# A helical minibinder against a DUF2383 domain

The target was a DUF2383 domain-containing protein from Planctomycetaceae, and the sequence used may represent one domain of it.

Target sequence: MQMTTETKLNLNQETIEKLQDLIRINIDSAKGFREAAEQLDENILGEKLIQLANERDRQARELQEYVSVNNEDPVDEGSYAAAVHRSWVKARSLFTGNDTYAIMAEAERGEDHIKAAYEDALKEEPGTAMNDILLRQYEEVKSIHDNVRDIRDSLKS

The site was a mostly helical surface, faced by two helices of an 82-residue minibinder.

Starting binder sequence: SEAELRRKIRAAEAALRGFRALRRKLQRTLAEIERILRTGEYGGKSREQWEEARRQVRDALVAINKHIRELERILREYRAQL

This is the structural model for those sequences.
Amino acid sequence: MQMTTETKLNLNQETIEKLQDLIRINIDSAKGFREAAEQLDENILGEKLIQLANERDRQARELQEYVSVNNEDPVDEGSYAAAVHRSWVKARSLFTGNDTYAIMAEAERGEDHIKAAYEDALKEEPGTAMNDILLRQYEEVKSIHDNVRDIRDSLKS
Amino acid sequence: SEAELRRKIRAAEAALRGFRALRRKLQRTLAEIERILRTGEYGGKSREQWEEARRQVRDALVAINKHIRELERILREYRAQL
């Protein structure tokens, strides 16, 4: 019994807790992208940031579904700490201005955070039946992180 | 310019008042959660849900204290330039 292999339909509580943490971080990332889009006066980049937010929502929903089928209530809201940080970023813009580089630099820092969270979750690879899904989502997180970094860097000549 | 610096100071002071008010709200919320956990009067939530709420509010307090300190430092620097 204690050697029973975890499955996606019979996840242990440690795996459920990891999924809940990742759901929250995806929700935070989506909110960060939408707030960055609101601060921009540029329609093309703003639309791209909305698309990235939608991808983070899709990732959260995918994990939420696995929590639900395991008879747990999935997280459906972001963290208070991230909301405090976003409020700080908005307040700081009153001192430094709200140029596009600064907005993208904050987005990249947020993407560093979610990338690190996936890397930490994957370090416990022997302990989760969700590994294939988390690896796939991690590749998306890494791709978006690199894209955001490249956009930020293109704005600094 | 002195006019621009004074404008930045006013903005920083307003932000600091807002963050201090938010910190007070978070502190009151934490105290209520800790009372609930101590008394067992959970209502419609489980103990585990209240413990998660406590963790979320504690993390927010860490974040806001860091930002308040940073804002206080910035404000001192601006005022020193007058």

One part of the site was largely hydrophobic, running from target Y80 past V84, H85 and W88 to F95. The other was charged, with target D21 and R24 forming salt bridges to binder R55 and E52, respectively. All structures and binding outcomes here are computational estimates, and none was measured. Each variant was made from the best design so far and compared with it, and every substitution was in the binder.

## The F95 patch and the R24 region

The variant A12->L was predicted to bind more weakly than the starting design. A12, in the first helix, had rested against target F95, and with leucine there the binder could not be placed reliably. The larger side chain may not have fitted so close to the ring, despite being hydrophobic.

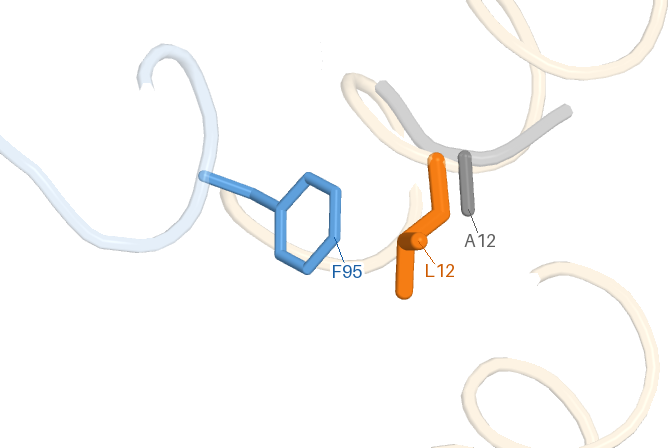
A12->L beside target F95, with the old side chain in gray, the new one in orange and the target in blue. Dashes in these pictures mark polar contacts in a single prediction; the text follows the consensus of the predictions, so the two can differ.

Computed binding also went down with K8->V/Q56->Y. Binder K8 had lain against target F95, and binder Q56 against target R24 and S79. The variant gave no dependable complex to inspect. Shortening the side chain at 8 or adding a bulky ring at 56 could each have been responsible.

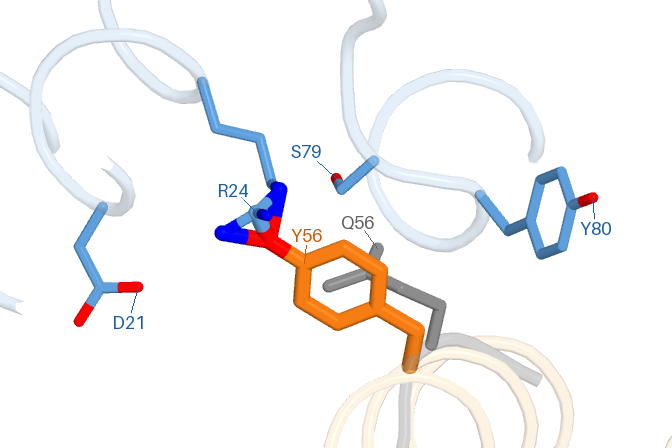
Q56->Y among target D21, R24, S79 and Y80.

With A15->M/E52->R, predicted affinity was far lower. Binder A15 had only grazed target A91, while E52 had paired with target R24, and the new binding arrangement was uncertain. Arginine plausibly turned an attraction into a repulsion, and methionine may have crowded the interface, but their effects were not separated.

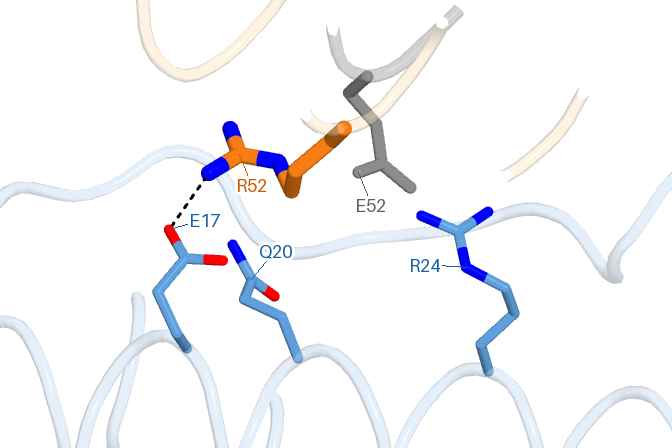
E52->R near target E17, Q20 and R24.

## Around W88, R24 and V84

E70->L left computed binding about the same and was not kept. Both glutamate and leucine at this second-helix position leaned on target W88. Making that contact more hydrophobic brought no evident benefit.

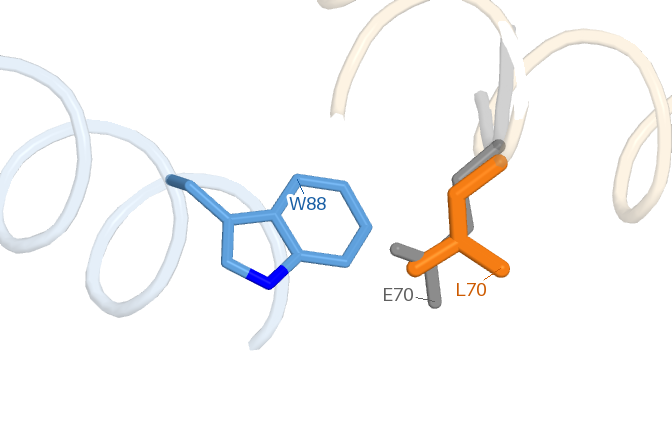
E70->L next to target W88.

The substitution E52->W was expected to hurt binding. It removed the carboxylate that had paired with target R24, and no trustworthy placement of the binder emerged. Tryptophan can stack against arginine, but the result suggested that a large neutral ring was a poor replacement for the acid here.

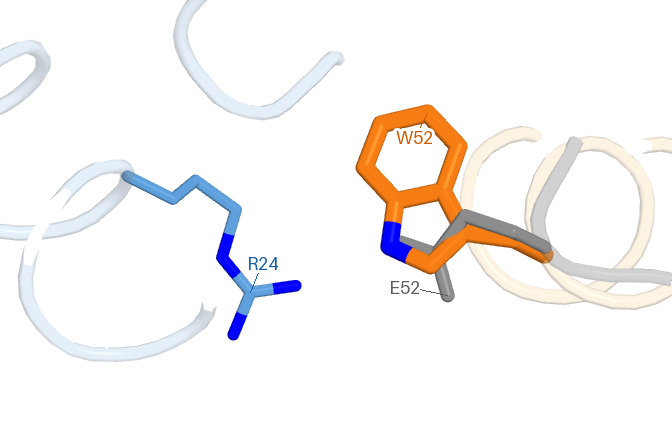
E52->W with target R24.

For E70->M, predicted affinity was essentially unchanged, so E70 stayed. Methionine lay against target W88, as glutamate and leucine had. Perhaps the carbon chain common to all three supplied what this contact needed, with the tip mattering little.

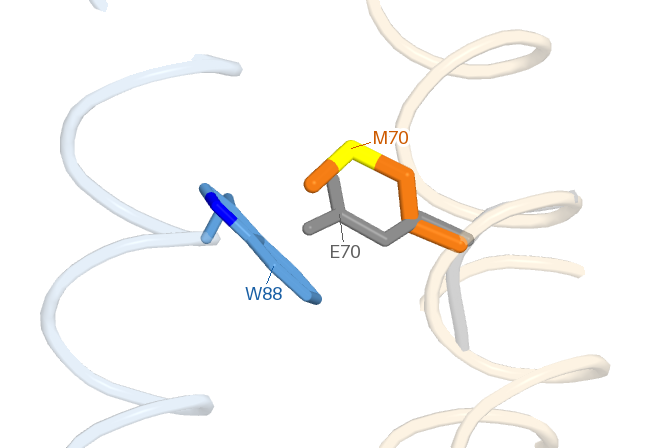
E70->M alongside target W88.

L22->E made little difference to computed binding and was set aside. Binder L22 had only brushed target V84, and glutamate found no lasting partner. Elsewhere, the salt bridge between binder R55 and target D21 disappeared. Position 22 seemed peripheral enough in this design to tolerate a charge.

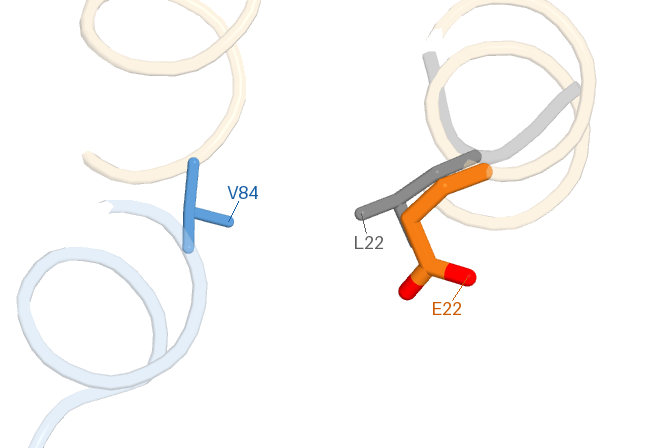
L22->E near target V84.

## The hydrophobic face from Y80 to F95

The pair A12->F/A60->I was predicted to bind much more weakly. The alanines had sat against target F95 and Y80, respectively, and enlarging both left no credible model of the complex. Alanine lets a helix approach an aromatic ring closely, so crowding was a reasonable inference. That agreed with A12->L, although the share due to position 60 was unknown.

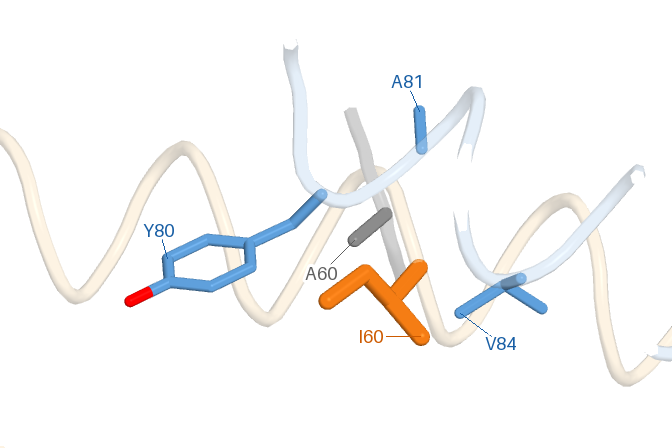
A60->I with target Y80, A81 and V84.

Predicted affinity held roughly steady with A11->W, which was not carried forward. Alanine had contacted target F95, and tryptophan reached both L94 and F95, while binder R55 lost its salt bridge to target D21. Position 11 apparently had more room than its neighbor at 12, but filling it gave no net advantage.

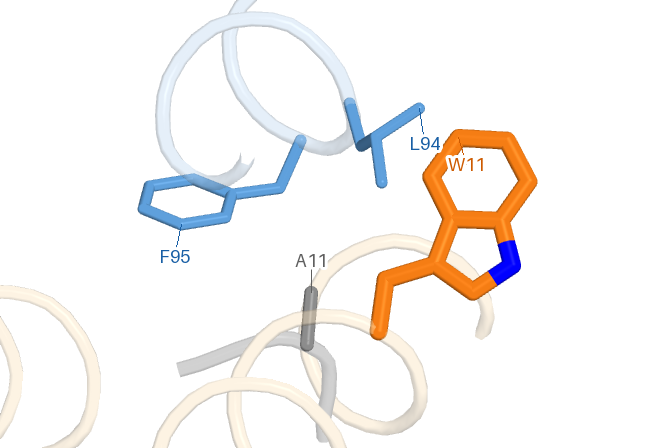
A11->W beside target L94 and F95.

L71->D/Y78->H lowered computed binding. Binder L71 had nestled against target W88 and F95, and Y78 had also met F95. The variant could not be positioned with confidence. Placing aspartate among aromatic rings would probably be costly, since its charge must give up water, though the smaller, more polar ring at 78 may have contributed.

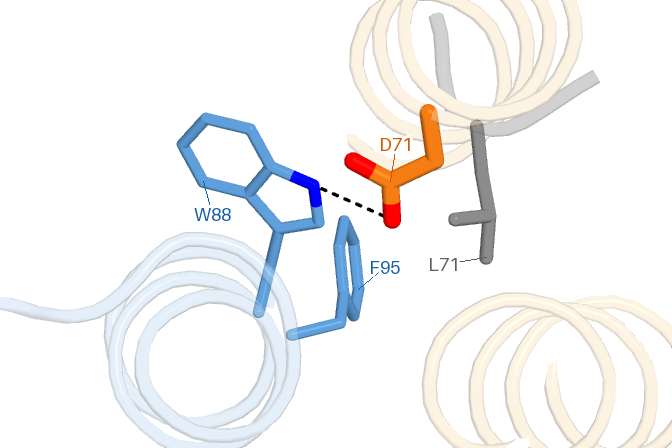
L71->D with target W88 and F95.

The variant F19->L was predicted to bind about as well as the starting design, which remained the best design so far. Phenylalanine had spanned target S87, W88 and A91, whereas leucine kept only W88. A hydrophobic contact with W88 may therefore have been the important part of this residue's role.

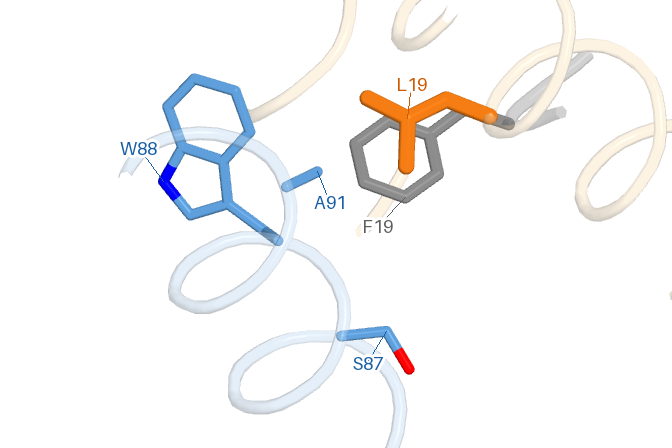
F19->L facing target S87, W88 and A91.

## The charged region and the H85 surface

Predicted affinity fell with E52->R/D59->F. Binder E52 had formed its salt bridge with target R24, and D59 had scarcely reached target A81. No reliable bound structure was obtained. Repulsion between the arginines would fit the earlier results at 52, but an effect of the new phenylalanine could not be excluded.

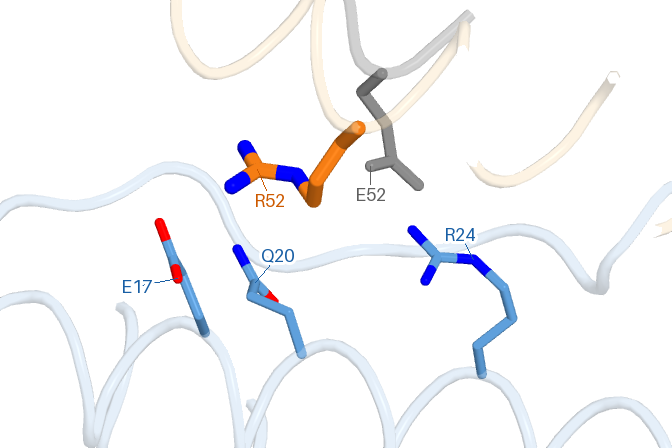
E52->R shown with target E17, Q20 and R24.

E52->D was predicted to bind more tightly and became the best design so far. Aspartate preserved the salt bridge to target R24, while binder Q56 lost its contact with target S79. Of the replacements tried at 52, only this one kept the negative charge. Its shorter, less flexible side chain may have held that charge more favorably, although the contacts alone did not explain the gain.

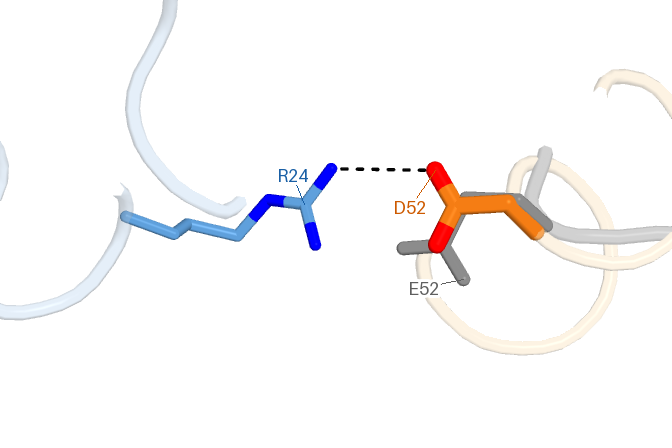
E52->D beside target R24.

Computed binding went up again when H67->Y was added to the D52 design, and the tyrosine was kept. Histidine had packed against target H85 and W88 and hydrogen bonded to both. Tyrosine retained the packing and the bond to H85, gave up the bond to W88, and extended to V84. Elsewhere, binder R7 gained a hydrogen bond to the backbone of target L94, and binder F19 lost contact with target A91. The larger ring probably covered this surface better while still offering a polar group.

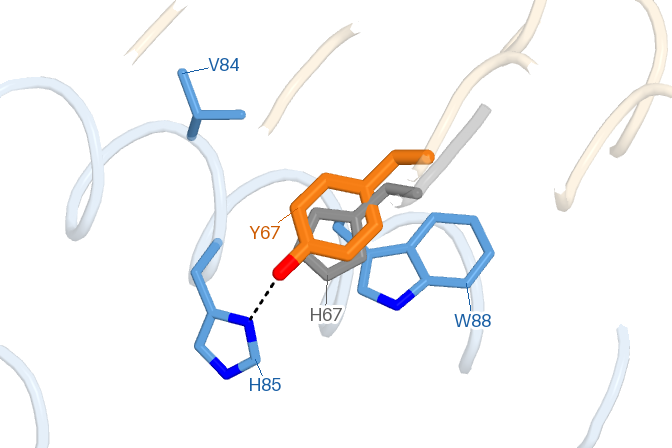
H67->Y among target V84, H85 and W88.

E48->R/V57->E raised predicted affinity further, and both substitutions were carried forward. Binder E48 had made no consistent contact, but arginine reached target Q13. Glutamate at 57 lay against target Y80, as valine had, and binder Q56 gained a hydrogen bond to the Y80 backbone. A long, positive side chain may have suited an edge of the site that includes the acidic E17, but neither substitution was tested alone.

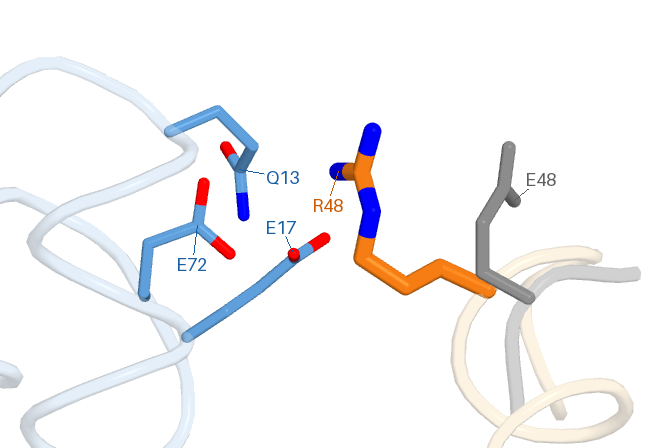
E48->R near target Q13, E17 and E72.

## Along F95, W88 and Y80

The variant K8->M/E57->K was predicted to bind more weakly than the best design so far. In that design, binder K8 both lay along target F95 and hydrogen bonded to its backbone. Methionine, which cannot donate such a bond, hardly met F95, and lysine at 57 only skimmed target Y80. Binder L26 gained contact with Y80, but the binder lost the hydrogen bonds from R7 to target L94 and from Q56 to target Y80, along with the contact of R48 with target Q13. Either substitution could have caused this wider loosening.

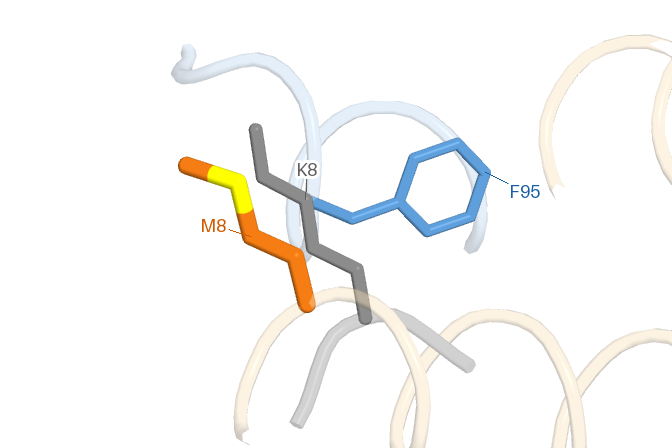
K8->M next to target F95.

With F19->H, computed binding dropped. Phenylalanine had rested on target S87 and W88, while histidine made only glancing contact with those residues and A91. The hydrogen bond from binder Q56 to the target Y80 backbone also went. Since leucine had been tolerated in the starting design, histidine's polarity seemed a likelier cause than its smaller size.

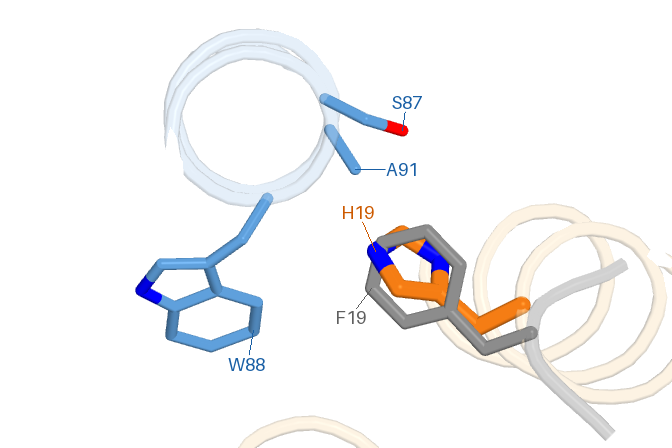
F19->H opposite target S87, W88 and A91.

A11->I/A63->W was expected to hurt binding, and both alanines stayed. Binder A11 contacted target L94 in the best design so far, and isoleucine added F95. At 63, alanine had sat against target V84, whereas tryptophan met A81 instead. Binder R7 also lost its hydrogen bond to the L94 backbone. The earlier tolerance of bulk at 11 pointed toward a poor fit at 63, without proving it.

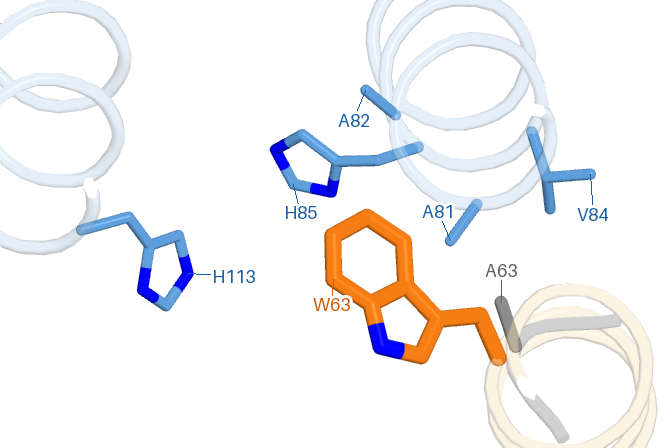
A63->W with target A81, A82, V84, H85 and H113.

Predicted affinity was higher with L26->A/T29->E, and the pair was retained. Neither original residue had touched the target consistently, and both replacements only just reached target Y80. Binder A11 regained contact with target F95, while Q56 stopped packing against Y80. These small changes did not clearly explain the result, and neither substitution could be credited alone.

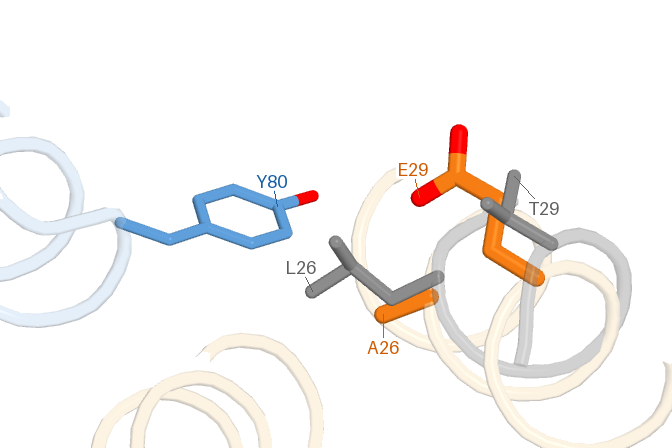
L26->A/T29->E near target Y80.

## The whole interface

The best design overall carried L26->A/T29->E/E48->R/E52->D/V57->E/H67->Y. It was predicted to bind far more tightly than the starting design, and its interface was modelled with confidence.

Final binder sequence: SEAELRRKIRAAEAALRGFRALRRKAQRELAEIERILRTGEYGGKSRRQWEDARRQERDALVAINKYIRELERILREYRAQL

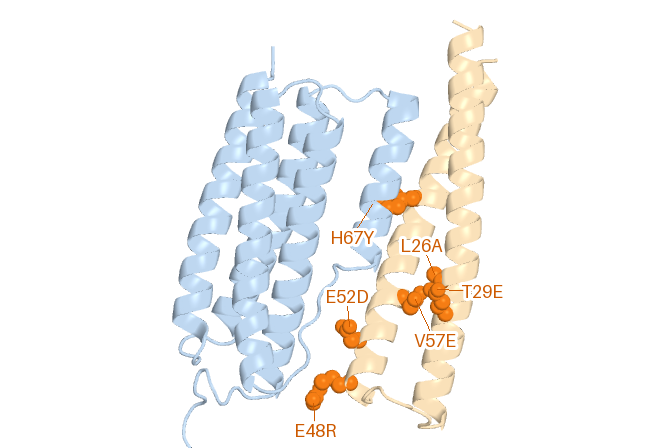
The final complex, with the target in pale blue, the binder in pale orange and the side chains that differ from the start as orange spheres.

The predictions favored a binder that fitted closely around the target's aromatic residues. Target F95 was met by binder K8, A11, A12, L71 and Y78, with K8 also hydrogen bonding to its backbone. Target W88 was covered by binder F19, Y67, E70 and L71. Position 19 suited a nonpolar side chain, either phenylalanine or leucine, and 67 suited tyrosine, which spanned target V84 to W88 and hydrogen bonded to H85. Binder A63 and I64 lay against target V84, while L22, E57 and A60 lay against target Y80, whose backbone hydrogen bonded with binder Q56.

In the charged region, the predictions favored an acid at binder position 52 opposite target R24, with aspartate ahead of glutamate despite the nearby negative charge of target D21. Binder R55 paired with D21, although some variants lost that bridge at no evident net cost. Binder R48, which hydrogen bonded to target Q13, was favored together with E57, and A26 together with E29.

Extra hydrophobic surface at binder positions 11 and 70 offered no predicted gain. The predictions argued most directly against enlarging A12, putting histidine at 19, or trading the acid at 52 for a bulky neutral ring. On the weaker evidence of paired substitutions, they also discouraged positive charge at 52 or 57, bulk at 15, 56, 59, 60 or 63, replacing K8 with a nonpolar residue, and making positions 71 and 78 more polar.